# Fitting a helical minibinder to an ester cyclase

How do we get hold of a surface made largely of methionines and aromatic rings? Methionines are greasy and flexible, rings are flat and rigid, and any polar group buried between them needs a partner to replace the water it loses. That is the problem posed by our site on an ester cyclase from Anaerolineae.

Here is the target, which may be one domain of the protein: MSAEENKTLLRRYFDLFNRDWTAALKEYIADEELAHHIQFFETVFPNYQLVAEDMVAEGDKVVVRTRMHGRHQGSLMNIAPTGKEVTMPFMIIYRVANGKIIQHWLIADQMGLMQQIGAMPAPEALGE

And here is the starting minibinder, 77 residues long: SEEEKTEKKIEAVEKMIEFLEKLLKQLEAALEKLENDDDDDDEDDIYKIGQIKFQISMIRELLRYLRLRLEALRRRQ

Predicted structure:
């Protein structure tokens, strides 16, 4: 599939994910590790939203500069739900084949997420 | 004083590392128990293992960052 076809696939995945994440997993996800990551985050941030801020494709890979938006409603690292709205930027590379996501690589601002829910001190308190 | 500010930052980082190390040990023990369970055809166990592994990877990344920060703070003393 062309780079443009692969980007279109990821746009459709993001659109379905934001409407019905379980359907999105069933239709687009063949990467079991990614499915487990999404399922865990859904227990913490029910129906969290993904915004693709930038997208680049080459070959069978699509790189997305992504922003997650959610509300802290489940336990995360033994931190009880705080009800706080959170935003977490992350970069993810998707490998695609046969209309499915088959592999991923992800780096996220996990420290920023933990700071927003009050589980980590603000950056200045950590010497940043 | 600047020395007092640095000491407070070191203490904050040390407390967070201790918290995460304790949680990591708990998750590693839970993972070992699930992986040593002879009931490995249980879909719930496969699901739990995947989620625990993800949580362990998150904590290890946070710890790596915090340990580098702690080292940098200690050099300023």
């Amino acid at each position: 599939m062309s780079a443009e076809e692969n980007k279109t696939l990821l746009r459709r995945y993001f659109d379905l994910f934001n409407r019905d994440w379980t359907a999105a997993l069933k239709e687009y996800i063949a990467d079991e590790e990614l499915a487990h990551h999404i399922q865990f985050f859904e227990t913490v941030f029910p129906n969290y939203q993904l915004v693709a801020e930038d997208m680049v494709a080459e070959g069978d890979k699509v790189v997305v500069r992504t922003r997650m938006h959610g509300r802290h409603q489940g336990s995360l690292m033994n931190i009880a739900p705080t009800g706080k709205e959170v935003t977490m930027p992350f970069m993810i590379i998707y490998r695609v084949a046969n209309g499915k996501i088959i592999q991923h690589w992800l780096i996220a601002d996990q420290m920023g997420l933990m700071q927003q829910i009050g589980a980590m001190p603000a950056p200045e308190a950590l010497g940043e | 004083s600047e020395e007092e500010k640095t000491e407070k930052k070191i203490e904050a980082v040390e407390k967070m590392i201790e918290f995460l190390e304790k949680l990591l040990k708990q998750l590693e023990a839970a993972l070992e128990k699930l992986e040593n369970d002879d009931d490995d055809d249980d879909e719930d166990d496969i699901y739990k293992i995947g989620q625990i592994k993800f949580q362990i990877s998150m904590i290890r990344e946070l710890l790596r960052y915090l340990r580098l920060r702690l080292e940098a703070l200690r050099r300023r003393q």

Every structure and every change in binding we discuss is a computed prediction, with nothing measured at the bench.

At the start, the binder's second helix makes most of the contacts. Its Gln51, Phe54 and Gln55 gather around the target's Phe40, and its Met58 and Leu62 meet the target's Met77 and Gln110. Farther along, its Tyr65 and Arg69 reach the target's C-terminal tail. The binder's first helix also meets that tail, along with the target's Met77 and Met120. A script chooses the substitutions, always applying them to the best design so far.

## Around the target's aromatic patch

We begin by scoring Q51V. The verdict is a large predicted loss. The binder's Gln51 lies against the target's Phe40, and with valine there the binder can no longer be placed reliably. Valine is shorter, lacks the amide and is less comfortable in a helix, any of which might contribute.

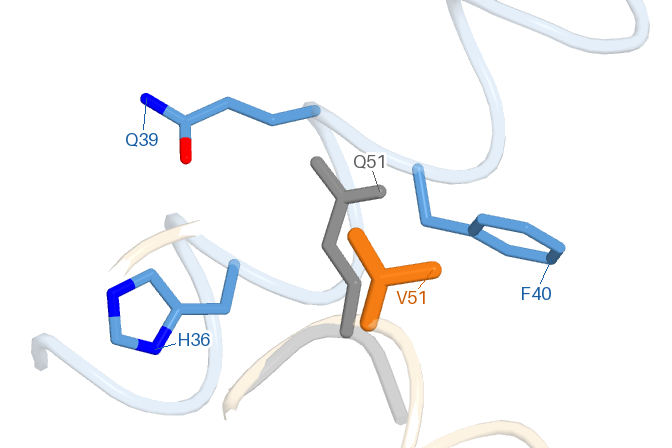
Q51V laid onto the earlier pose, with the old side chain in gray, the new one in orange, and the target's His36, Gln39 and Phe40 in blue. Only one of the repeated predictions is pictured each time, with dashes for its possible hydrogen bonds; only those that persist from model to model count as bonds in the text.

The binding verdict for M58Y in the binder: predicted to be much worse. The binder's Met58 nestles among the target's Phe41, Met77 and Gln110, with a backbone hydrogen bond to that glutamine. The tyrosine design finds no convincing arrangement. Perhaps a rigid ring with a polar tip is hard to accommodate in these surroundings.

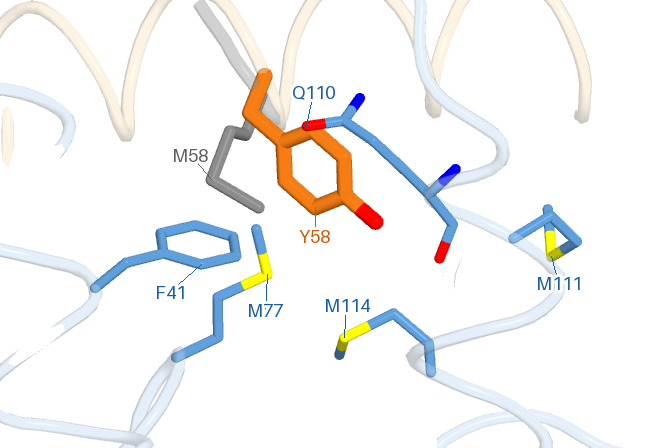
M58Y superimposed on the earlier pose, among the target's Phe41, Met77, Gln110, Met111 and Met114.

Modeling suggests that with M16Y, F54N and Y65N together, the binder retains about the same affinity. Its Tyr16 extends from the target's Met120 to Ala119 and Pro121. Its Asn54 gives up the target's Phe41 but hydrogen bonds to His37 and the backbone of His36. Its Asn65 loses the target's Glu128 and only grazes Met111. Gains and losses may cancel, or these positions may simply be tolerant. We stay with the starting design.

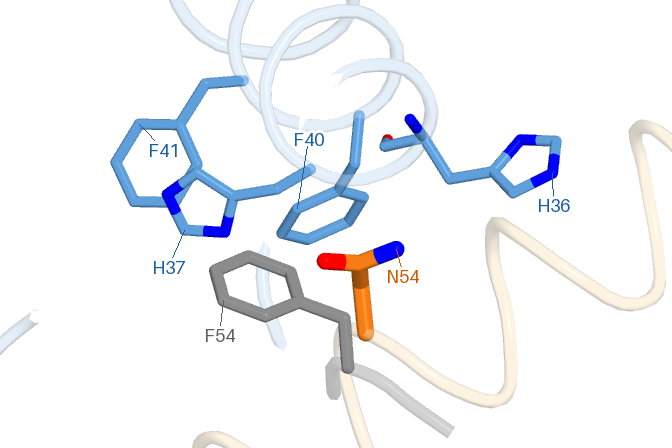
F54N beside the target's His36, His37, Phe40 and Phe41.

## Along the target's tail

Now we score R69Y, and the verdict is a predicted loss. The binder's Arg69 runs along the target's Leu126, Gly127 and Glu128, hydrogen bonding to the Gly127 backbone. Tyrosine merely brushes the target's Pro123, and the hydrogen bond from the binder's Tyr65 to the target's Glu128 also goes. A long, positive hydrogen bond donor seems better suited to this acidic chain end.

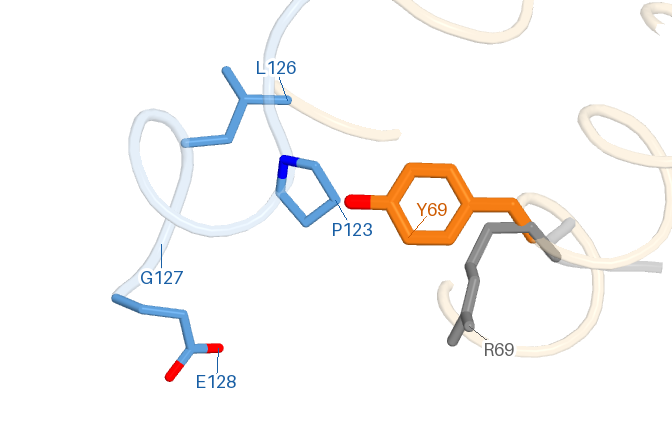
R69Y with the target's Pro123, Leu126, Gly127 and Glu128.

For L66V with R69H, the verdict on predicted binding is far worse. Beforehand, the binder's Leu66 touches the target's Met111 and its Arg69 holds the tail. Afterward, we have no trustworthy pose to inspect. Both replacements are shorter and may fall short of their partners, but we cannot divide the blame.

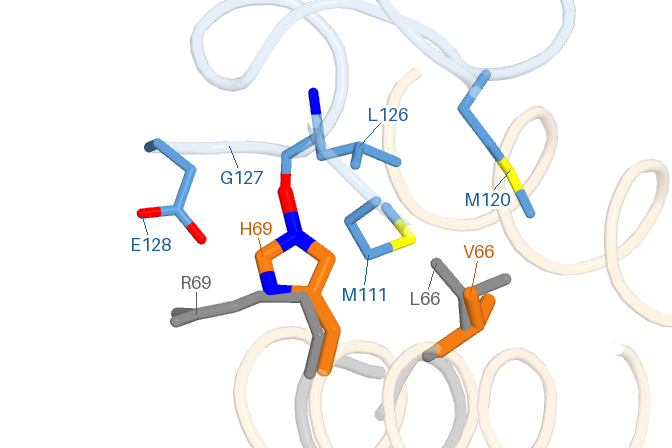
L66V and R69H near the target's Met111, Met120 and Leu126 through Glu128.

## The middle of the binder's second helix

With F54G, M58F and R67E, modeling suggests that the binder gains affinity. Glycine at binder position 54 removes a ring that lay against the target's His37, Phe40 and Phe41. Meanwhile the binder's new Phe58 keeps the methionine's contacts with the target's Phe41 and Gln110, leaves Met77, and adds Phe40 and Met114. Binder position 67 makes no lasting contact in either form.

One reading is that the ring has moved a helical turn to a better seat, with glycine making room, although no design isolates that effect. The binder's Phe19 and Leu20 also pick up the target's Met77. This becomes the best design so far, and all three substitutions go forward.

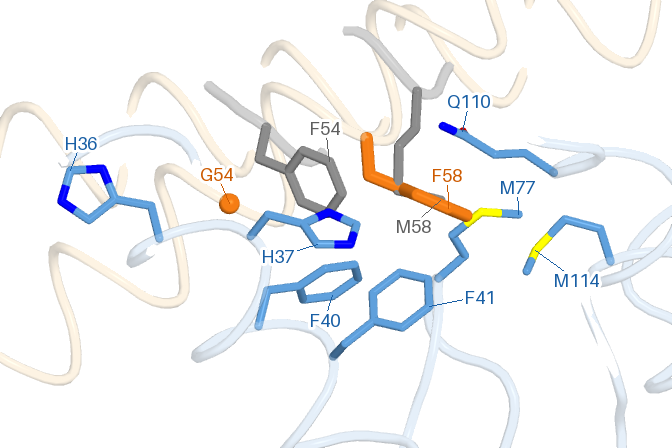
M58F and F54G among the target's His36, His37, Phe40, Phe41, Met77, Gln110 and Met114.

On that background we score G54D, Q55M and E61Q. Verdict: a large predicted loss. In the best design so far, Gly54 skims the target's His36, His37 and Phe40, while the binder's Gln55 rests on that phenylalanine and its Glu61 just reaches the target's Gln110. The new design has no dependable pose. Crowding a charged aspartate against the aromatic patch could be costly, but the other substitutions are suspects too.

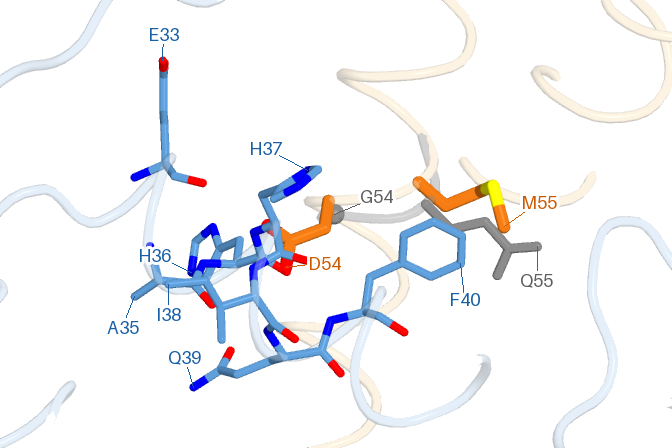
Q55M and G54D laid onto the earlier pose, beside target residues including His36, His37, Gln39 and Phe40.

The binding verdict for Q55L with F58I: sharply worsened in the prediction. These replace the binder's glutamine on the target's Phe40 and its ring against the target's Phe40, Phe41, Gln110 and Met114, and no credible complex emerges. Both newcomers are hydrophobic, so greasiness alone appears insufficient. Branched isoleucine may be a poor stand-in for a flat ring.

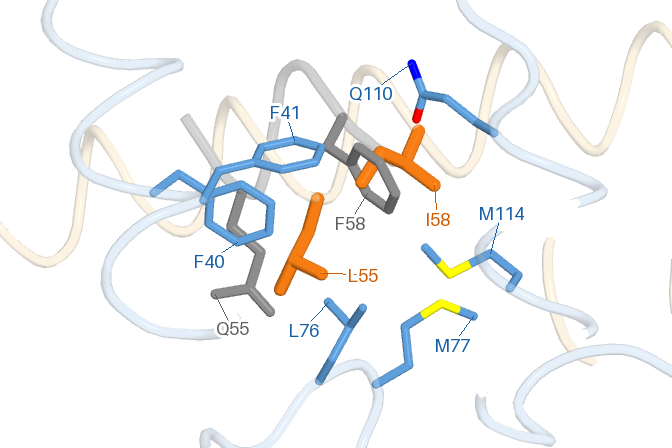
F58I and Q55L with the target's Phe40, Phe41, Leu76, Met77, Gln110 and Met114.

Modeling suggests that upon Q55G and E61N, the binder gains affinity for the target. Its Gly55 keeps only a trace of the contact with the target's Phe40, while its Asn61 hydrogen bonds to the target's Gln110, which the glutamate was hardly reaching. The binder's Arg69 also picks up the target's Leu126. Less bulk, a better placed amide, or both could explain the gain. We carry both substitutions forward.

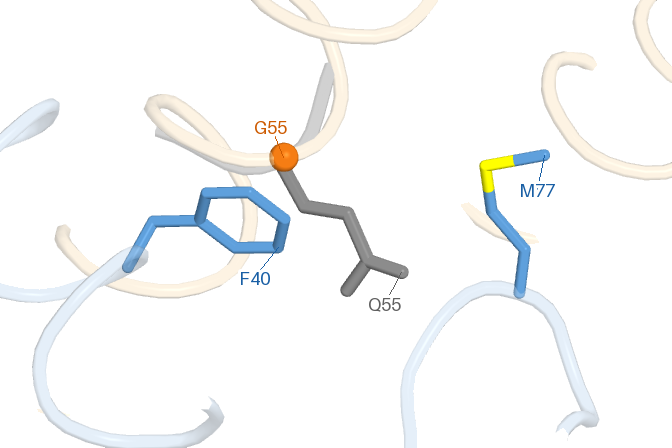
Q55G next to the target's Phe40 and Met77.

## Across both binder helices

We score V13I, G54F and R69Y together, and the verdict is a large predicted loss. Before the change, the binder's Val13 touches the target's Leu126, its Gly54 sits lightly by the aromatic patch, and its Arg69 bonds to the tail. Afterward its placement is uncertain. R69Y was already unfavorable alone, and the restored Phe54 might crowd the binder's own Phe58.

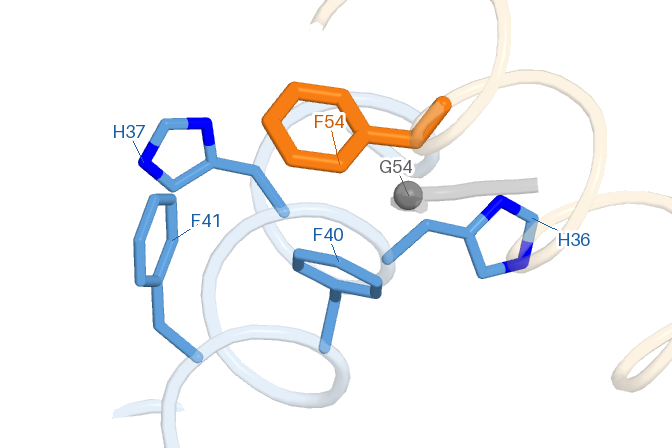
G54F facing the target's His36, His37, Phe40 and Phe41.

For M16L in the binder, the verdict is that predicted binding holds steady. Leucine keeps the methionine's contact with the target's Met120 and adds Pro121. Either hydrophobic side chain seems to serve, and the best design so far keeps its Met16.

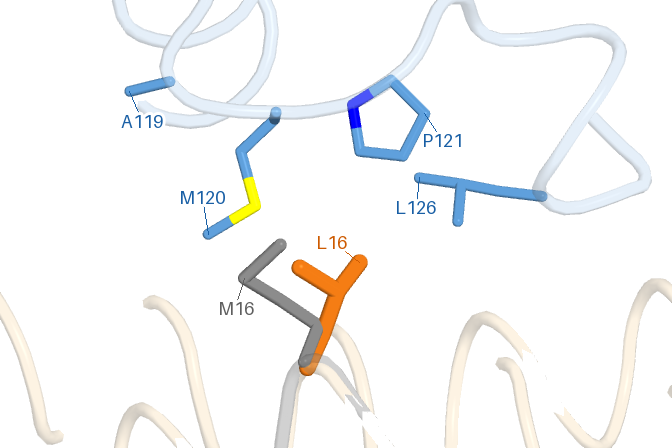
M16L beside the target's Ala119, Met120, Pro121 and Leu126.

With Q51Y, F58I and R69M, modeling suggests that the binder loses a great deal of affinity. By this stage its Gln51 lies against the target's Gln39 and Thr43, its Phe58 occupies the aromatic patch, and its Arg69 holds the tail. Disturbing both ends and the middle at once leaves no reliable pose, so we cannot single out a cause.

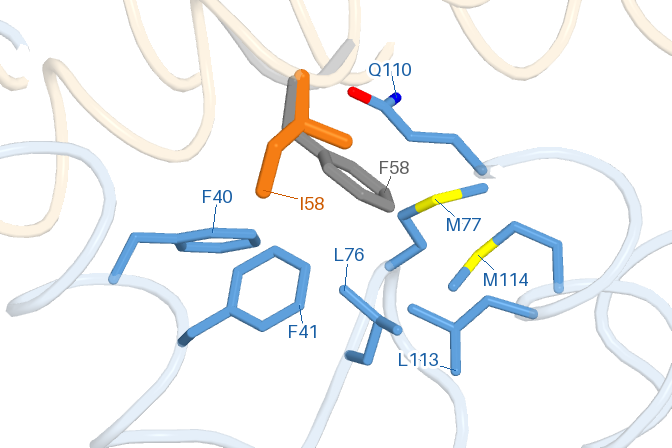
F58I overlaid on the earlier pose, among target residues including Phe40, Phe41, Gln110 and Met114.

Next we score Y65F with L73W. The verdict is a predicted loss. Without the hydroxyl, the binder's Phe65 keeps the target's Met111 but loses the hydrogen bond to Glu128. The binder's Trp73 settles on the target's Leu126, which leucine only grazed, while the binder's Val13 and Arg69 both lose that same residue. The missing bond could matter, or the bulky tryptophan could be displacing its neighbors.

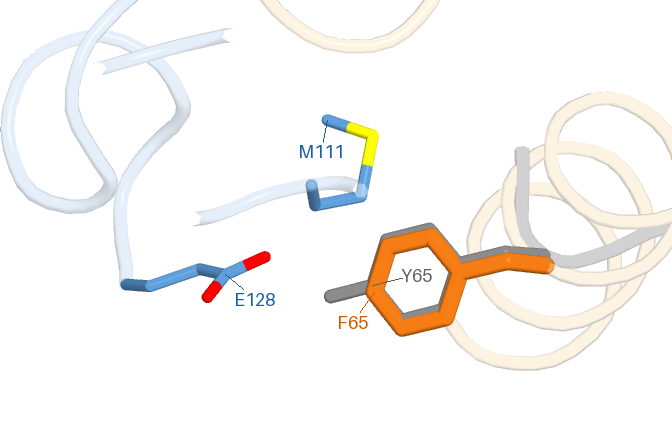
Y65F with the target's Met111 and Glu128.

## From the center of the interface to its rim

The binding verdict for F58Y alone: predicted to worsen. The ring still meets the target's Phe40, Phe41, Gln110 and Met114, but the target's Gln110 loses its hydrogen bonds to both the binder's backbone at 58 and the binder's Asn61. Since we have added only a hydroxyl, the likely lesson is that this mostly nonpolar pocket accommodates it poorly, which also fits M58Y.

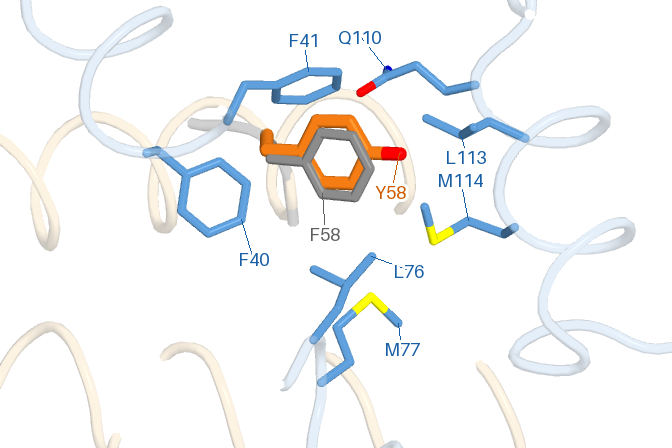
F58Y surrounded by target residues including Phe40, Phe41, Gln110, Leu113 and Met114.

Modeling suggests that upon M16Y, Y47I and G55D, the binder loses affinity. Its Tyr16 adds the target's Pro121 to Met120, and its Ile47 gives up a faint contact with the target's Gln39. Where glycine hardly touched, the binder's Asp55 presses on the target's Phe40 and Met77 and hydrogen bonds to the Met77 backbone. The pose shifts, and the binder's Val13, Phe19 and Gln51 lose contacts. The local gains may come at the expense of the wider fit.

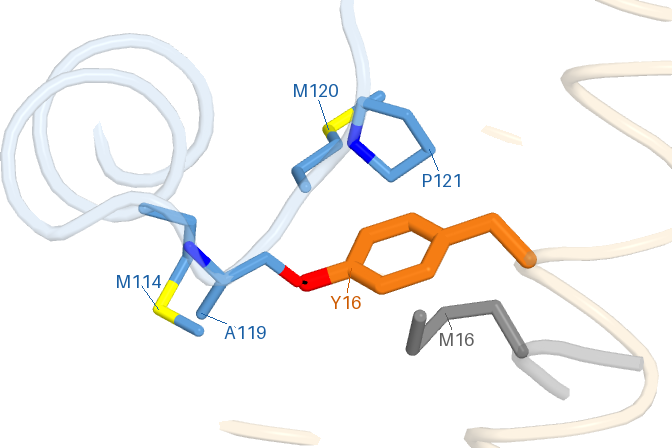
M16Y near the target's Met114, Ala119, Met120 and Pro121.

We score Y65A, and the predicted verdict is neutral. Alanine loses the hydrogen bond to the target's Glu128 and scarcely reaches Met111, so those contacts appear dispensable. That makes L73W the likelier cause of the earlier loss alongside Y65F, though it does not prove it. The binder keeps its Tyr65.

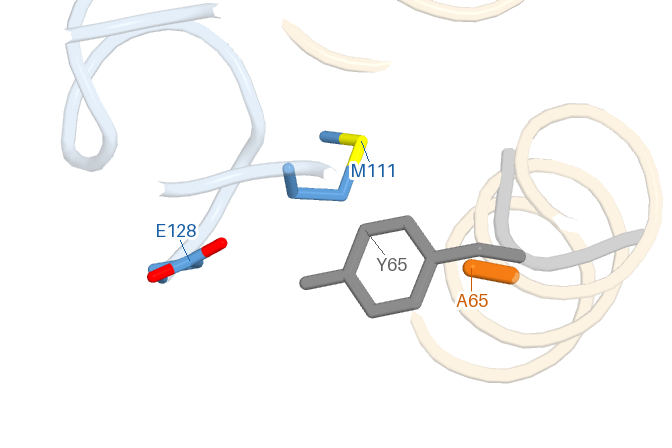
Y65A opposite the target's Met111 and Glu128.

For K9Q in the binder, the verdict is improved predicted binding. The binder's Lys9 rests only on the target's Gly127, whereas glutamine lies along the target's Ala125, Leu126 and Gly127 and hydrogen bonds to the backbone of Glu124. Elsewhere, the binder's Arg76 gains a hydrogen bond to the target's Gly127 backbone, and the binder's Met16 reaches the target's Pro121. The amide plausibly helps settle the tail against both helices, and we keep it.

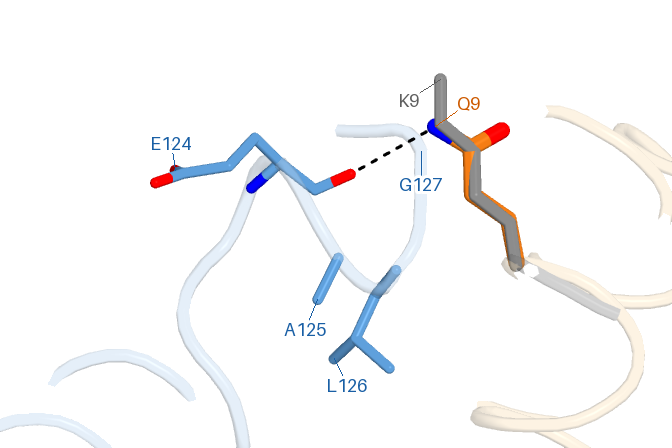
K9Q alongside the target's Glu124, Ala125, Leu126 and Gly127.

## The whole interface

The best design overall carries K9Q, F54G, Q55G, M58F, E61N and R67E. It is predicted to bind far better than the starting design, with a confidently modeled interface.

Here is its sequence: SEEEKTEKQIEAVEKMIEFLEKLLKQLEAALEKLENDDDDDDEDDIYKIGQIKGGISFIRNLLRYLELRLEALRRRQ

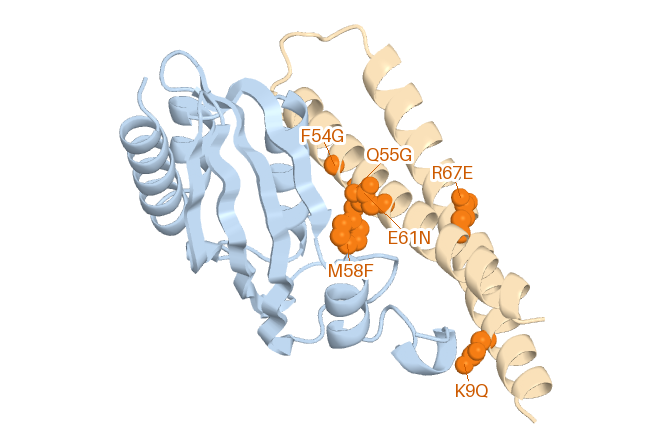
The final complex, with the target in pale blue, the binder in pale orange, and side chains that differ from the start as orange spheres.

So what does this target want? At the center, the predictions favor a flat, nonpolar ring at binder position 58, against the target's Phe40, Phe41 and Met114. Tyrosine fares worse there, as do both designs containing isoleucine. Beside that ring they favor glycines at binder positions 54 and 55, and an asparagine at 61 that bonds to the target's Gln110, though each arrived with other substitutions. The binder's Phe19, Leu20, Leu23, Leu62 and Leu66 cover the target's methionines, but none was varied alone.

Toward the ends, the predictions favor long polar side chains on the binder: glutamine at 51, and glutamine at 9 and arginine at 69 to hydrogen bond with the backbone of the target's tail. Binder positions 16 and 65 look more forgiving, accepting leucine and alanine respectively. What the predictions discourage is adding a hydroxyl to the central ring, putting bulk or charge back beside it, and giving up the binder's Gln51 or Arg69.